Designing a nanobody against a viral sulfhydryl oxidase

How do you cover a greasy patch of protein when charged and polar groups sit right beside it? That is the problem at this largely helical site on the FAD-linked sulfhydryl oxidase of African swine fever virus. Burying hydrocarbon is favorable, but stripping water from a charge is costly unless a partner takes its place.

Here is the target: MLHWGPKFWRALHLYAIFFSDAPNWKEKYEAIQWILNFIESLPCTMCRHHAFSYLTKNPLTLNNSEDFQYWTFAFHNNVNKRLNKKIISWSEYKNIYEQSILKTIEYGKTDFIGAWSSL

And here is our starting nanobody: QVQLQESGGGLVQAGGSLRLSCAASGYTANIKFTAWYRQAPGKEREFVAAILKSGATRYADSVKGRFTISRDNAKNTVYLQMNSLKPEDTAVYYCAAASGLDVEKDGYWGQGTQVTVSS

A model of the two together, with the target as the first chain:
Amino acid sequence: MLHWGPKFWRALHLYAIFFSDAPNWKEKYEAIQWILNFIESLPCTMCRHHAFSYLTKNPLTLNNSEDFQYWTFAFHNNVNKRLNKKIISWSEYKNIYEQSILKTIEYGKTDFIGAWSSL
Amino acid sequence: QVQLQESGGGLVQAGGSLRLSCAASGYTANIKFTAWYRQAPGKEREFVAAILKSGATRYADSVKGRFTISRDNAKNTVYLQMNSLKPEDTAVYYCAAASGLDVEKDGYWGQGTQVTVSS
């Protein structure tokens, strides 16, 4: 029953992808607040509990966008592993998002997050 | 806050080559990709090529194999090498650098450089 919907994963991964490559203190503070609000907005109580627990054990790394992306990637794999869903490598994660961003630049919308998150 | 300076356009014979440059200055920490578009008289602006900060690329089918987009991250400059030019490549070429997927709303645009290919 952890169907957060592709919408929640899309929001999380895109937030990290478009996070600054050289963030200042205000940008880091805003990212922390965004993550806390994101977790609080999850529709299931058990989902929120697990997400806060993960965050406590795995603090955000906000030195740059790539570190933040790695955090979101690891979180998503952690959730999928507990649900016996597909997990992916870091290189596969990067390829999925790079290709989807490039296709969106050319054609507009693409459903790259749905493919990973629904598995 | 981000300024783009395009250069390298001009008049060239069919079969010739040109190299366009798009130099970015200002606060570039949030720029995630650069793309080239072109617009011929009486036509809508169309996608040509894009490159992500990582170096991943995509091309419109009409230019694939003839054009190469590349990036020098140290110089904050993106290049478009245009080989085997055809009269139908005649257009104003625009670079855009963006911090979000909606290039029209989240992007910075150069003023354009004319490319004219004579037969």

Every structure and outcome we discuss is computed, and none is measured. Numbering runs sequentially along each chain and follows no antibody scheme.

At the start, the binder's CDR1 meets a target loop, where binder K32 forms a salt bridge with target D21. CDR2 lies along the helix carrying target E98, L102 and E106, while CDR3 reaches target F18. A script chooses the replacements, building each mutant on the best design so far.

We begin with R to T at position 58 and Y to N at position 59, both in CDR2. The arginine rests against target L102 and K103 and forms a salt bridge with E106, which the tyrosine only grazes. For this mutant, predicted affinity holds steady, and neither replacement is kept. Threonine still touches target L102 and hydrogen-bonds to E106, so the salt bridge appears dispensable, at least in this pairing.

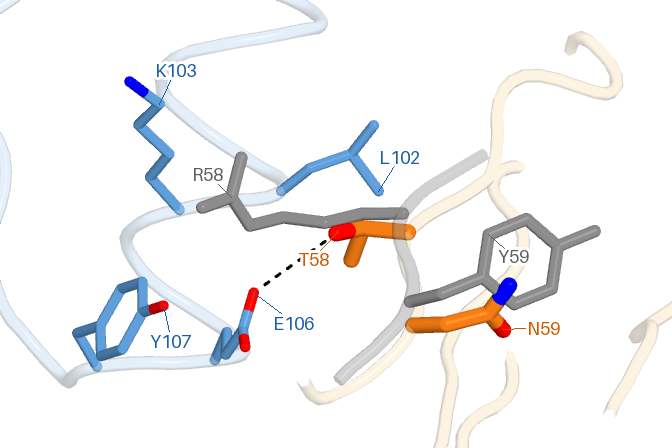
R to T at position 58 and Y to N at position 59, with old side chains gray, new ones orange, and target L102, K103, E106 and Y107 blue. Only one of the repeated predictions is pictured each time, with dashes for its possible hydrogen bonds; only those that persist from model to model count as bonds in the text.

Now take A to G at position 29 and F to V at position 33, in CDR1. The alanine shares a backbone hydrogen bond with target D21, and the phenylalanine leans on target I105. Binding is expected to increase, and we carry both replacements forward. Glycine loses the hydrogen bond, valine keeps the contact with target I105, and binder V103 joins it there. A smaller side chain may let the surfaces settle together, but we cannot credit either replacement alone.

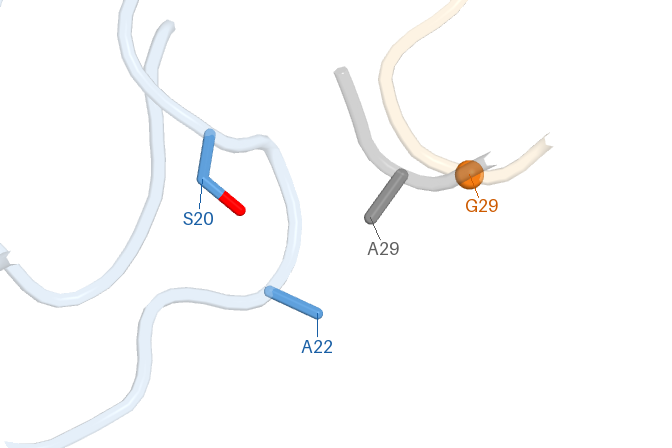
A to G at position 29, near target S20 and A22.

Next is S to N at position 54, where the CDR2 serine hydrogen-bonds to target E98. The model suggests that this leaves affinity lower than before, so serine stays. Asparagine bonds to the same glutamate, but contacts shift elsewhere, with binder F47 and V103 leaving target I105 as binder L101 reaches it. Perhaps accommodating the larger side chain disturbs the hydrophobic packing.

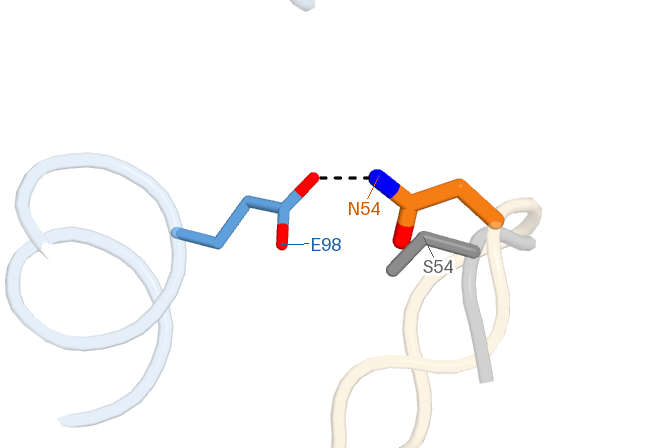
S to N at position 54, beside target E98.

Consider N to G at position 30 with T to S at position 57. The CDR1 asparagine touches and hydrogen-bonds to target S20, while the CDR2 threonine brushes target L102. Predicted affinity is about unchanged, and we keep neither. Glycine has no lasting contact, and serine only skims target Q99 and L102. The bond to target S20 may be worth little, as is common where water competes.

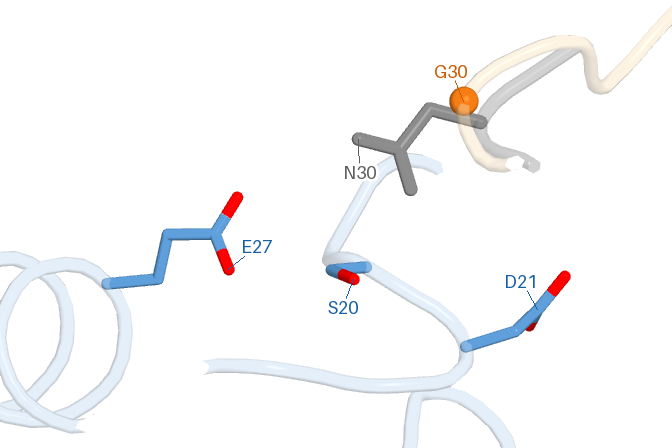
N to G at position 30, with target S20, D21 and E27.

What about R to Y at position 58? That arginine, remember, lies across target L102 and K103 and pairs with E106. Binding is expected to fall far below that of the best design so far, and we set this mutant aside. Yet tyrosine touches the same residues and hydrogen-bonds to target K103 and E106, so the contacts do not readily explain the drop. Since threonine was tolerated, a poorly fitting rigid ring seems likelier than lost charge alone.

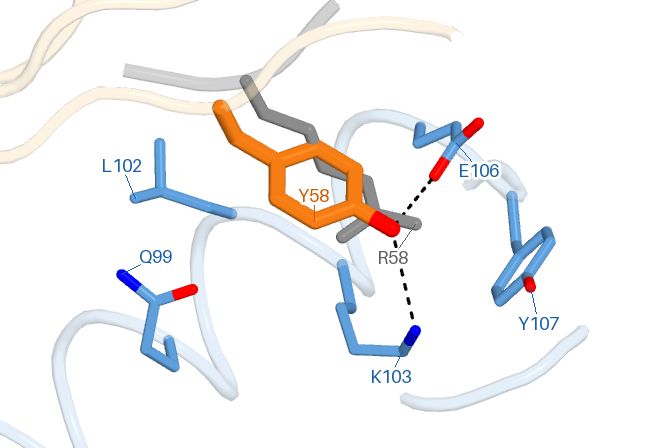
R to Y at position 58, among target Q99, L102, K103, E106 and Y107.

We return to CDR1 for N to Q at position 30, lengthening the amide that bonds to target S20. The model leaves affinity about where it was, so asparagine remains. Glutamine makes the same packing contact and hydrogen bond. Together with the glycine mutant, this suggests a permissive position.

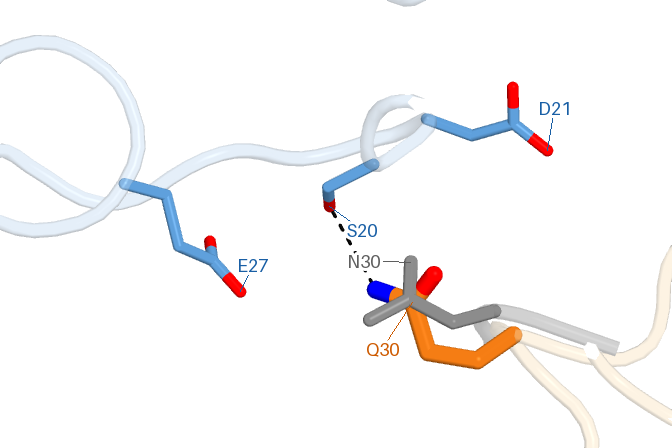
N to Q at position 30, with target S20, D21 and E27.

Now we combine L to Y at position 52 with R to D at position 58. The CDR2 leucine sits against target E98 and L102, and the arginine pairs with target E106. Predicted affinity declines sharply, and both replacements are dropped. The model cannot place this binder reliably, so we have no new contacts to read. Aspartate might repel target E106, or tyrosine might crowd the helix, but we cannot separate their effects.

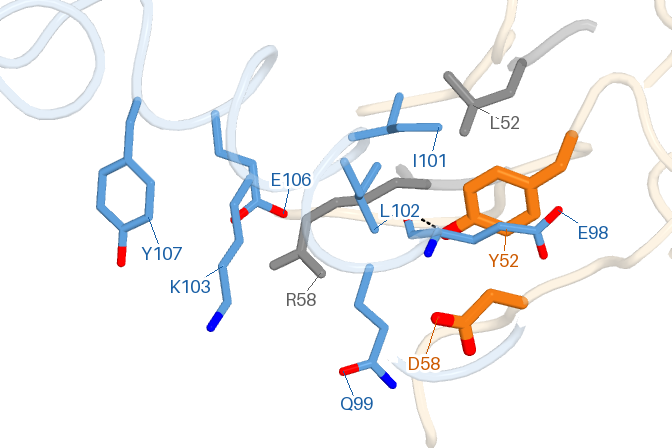
L to Y at position 52 and R to D at position 58, with target residues including E98, L102 and E106.

With K to D at position 53, we reverse a CDR2 charge that forms a salt bridge with target D21. Binding is expected to stay level with the best design so far, which keeps its lysine. The new aspartate sits near the like charge of target D21, apparently at little cost. Water may screen these charges, weakening attraction and repulsion alike.

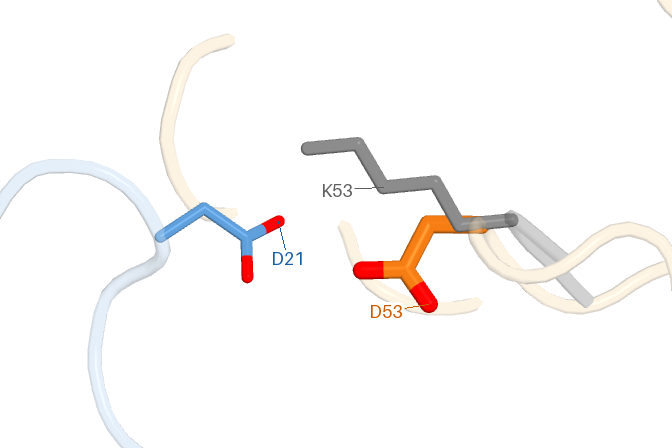
K to D at position 53, beside target D21.

Moving to CDR3, we try G to F at position 100, where glycine makes only glancing contact with target F18. The model puts affinity lower than before, and glycine stays. The added ring still scarcely reaches target F18. It seems to gain no useful packing, and the loop may need glycine's small size or backbone freedom.

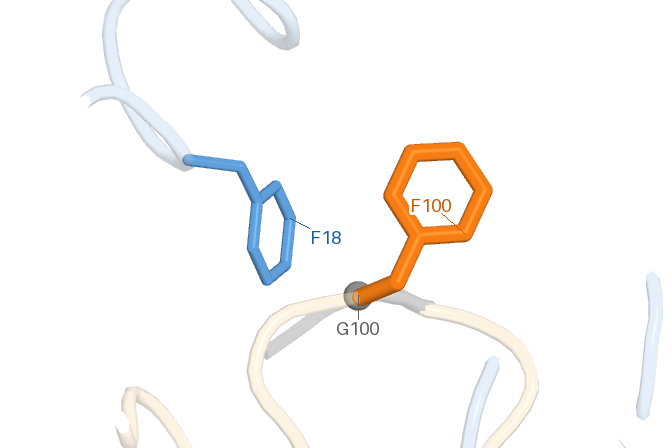
G to F at position 100, near target F18.

Then come S to R at position 54 and L to M at position 101. The serine bonds to target E98, and the CDR3 leucine nestles among target L14, F18, I101 and T104. For this mutant, computed affinity declines, so neither is adopted. Methionine retains those neighbors and adds target F112. Arginine forms a salt bridge with target E98 but also approaches the positive target K94. Recalling asparagine, we might suspect that position 54 prefers something small, though methionine could share the blame.

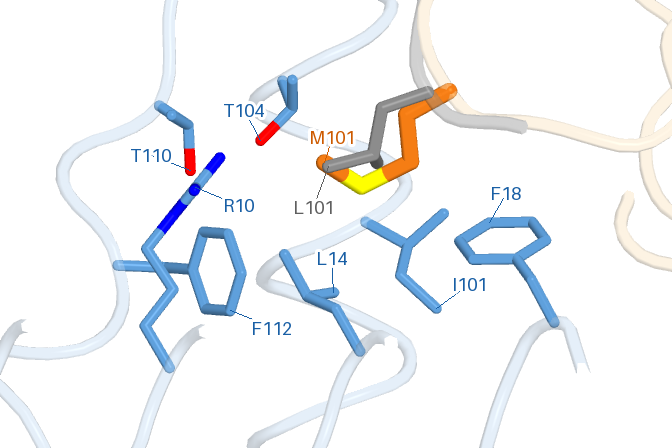
L to M at position 101, among target residues including L14, F18, I101, T104 and F112.

Take Y to L at position 59 together with G to Y at position 100. The old residues lightly touch target E106 and F18, respectively. Binding is expected to decrease, and the best design so far stands. The new residues engage those partners just as faintly. This echoes the earlier ring at position 100, although the leucine's part is unknown.

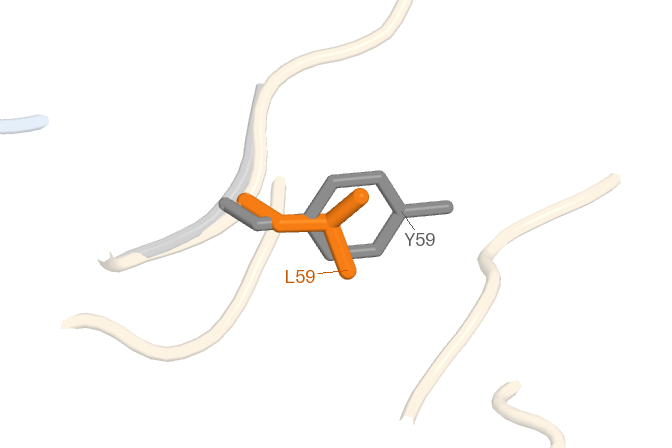
Y to L at position 59, with no target residue close enough to draw.

Now consider A to M at position 98, a CDR3 alanine with no consistent target contact. The model suggests higher affinity, and we carry the methionine forward. It reaches target F112, while binder V103 lets go of target I105. A flexible, sulfur-containing chain suits an aromatic ring, and burying that surface plausibly outweighs the loss.

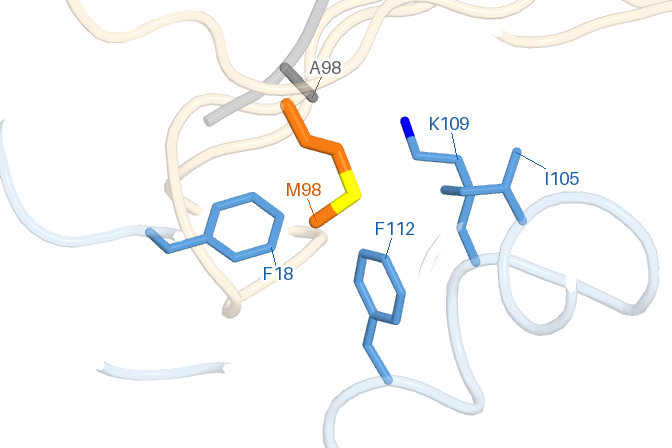
A to M at position 98, with target F18, I105, K109 and F112.

Back in CDR2, we try L to M at position 52, where leucine contacts target E98 and L102. Predicted affinity improves, and this becomes the best design so far. Methionine keeps both partners and adds target I101, while binder T57 gains a backbone hydrogen bond to target Q99. The unbranched chain probably reaches nonpolar surface that leucine misses, without the width of tyrosine.

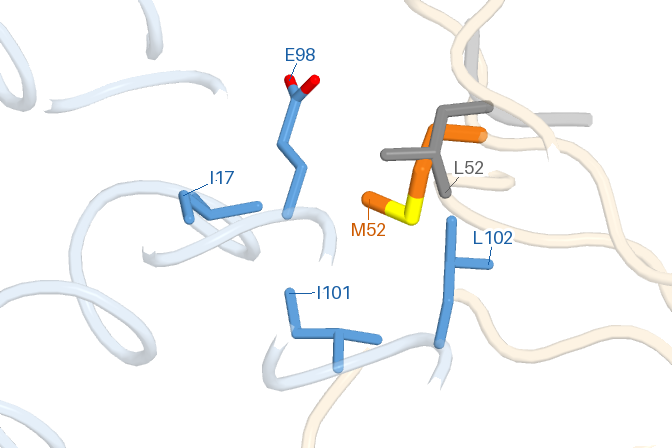
L to M at position 52, with target I17, E98, I101 and L102.

We turn to L to A at position 101, trimming a leucine that now rests on target L14 and F18. Binding is expected to stay about level, so leucine remains. Alanine instead meets target F112 and I113, with a hydrogen bond between its backbone and that of target F112. Binder Y37 and M98 also gain packing, so a rearrangement may compensate for what is removed.

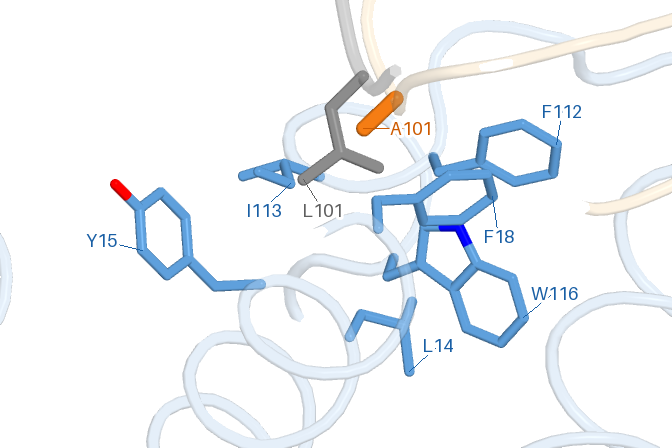
L to A at position 101, with target L14, Y15, F18, F112, I113 and W116.

The best design overall therefore carries A to G at position 29, F to V at position 33, L to M at position 52 and A to M at position 98. Its interface is modelled with confidence, and it is predicted to bind far better than the starting nanobody.

Its sequence is: QVQLQESGGGLVQAGGSLRLSCAASGYTGNIKVTAWYRQAPGKEREFVAAIMKSGATRYADSVKGRFTISRDNAKNTVYLQMNSLKPEDTAVYYCAAMSGLDVEKDGYWGQGTQVTVSS

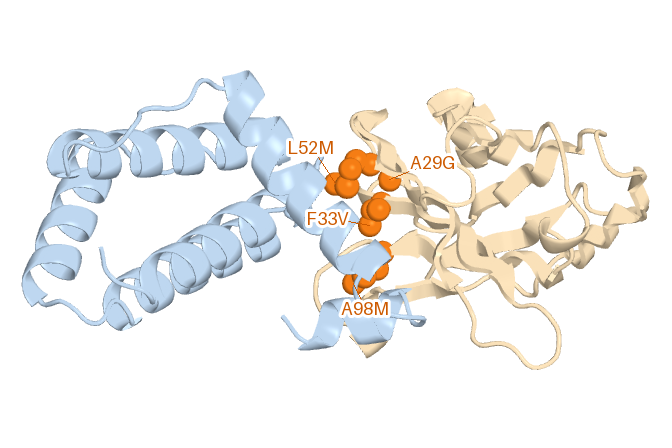
The whole final complex, with the target pale blue, the binder pale orange, and side chains that differ from the start as orange spheres.

So what does this target want? The predictions favor nonpolar side chains that fit its hydrophobic surface, most clearly binder M52 against target I101 and L102, and binder M98 against target F112. Binder V33, favored together with G29, covers target F18 and I105, with framework F47 also on target I105. Around these, binder K32 holds target D21 and the nearby backbone, though its importance is untested. The small binder S54 bonds to target E98, and binder R58 pairs with target E106.

The predictions leave some latitude at binder positions 30, 53 and 101. They argue against aromatic rings at binder positions 58 and 100, larger side chains at 54, and tyrosine at 52 combined with aspartate at 58. On the whole, they favor well-fitted hydrophobic packing over the pursuit of any single salt bridge or hydrogen bond.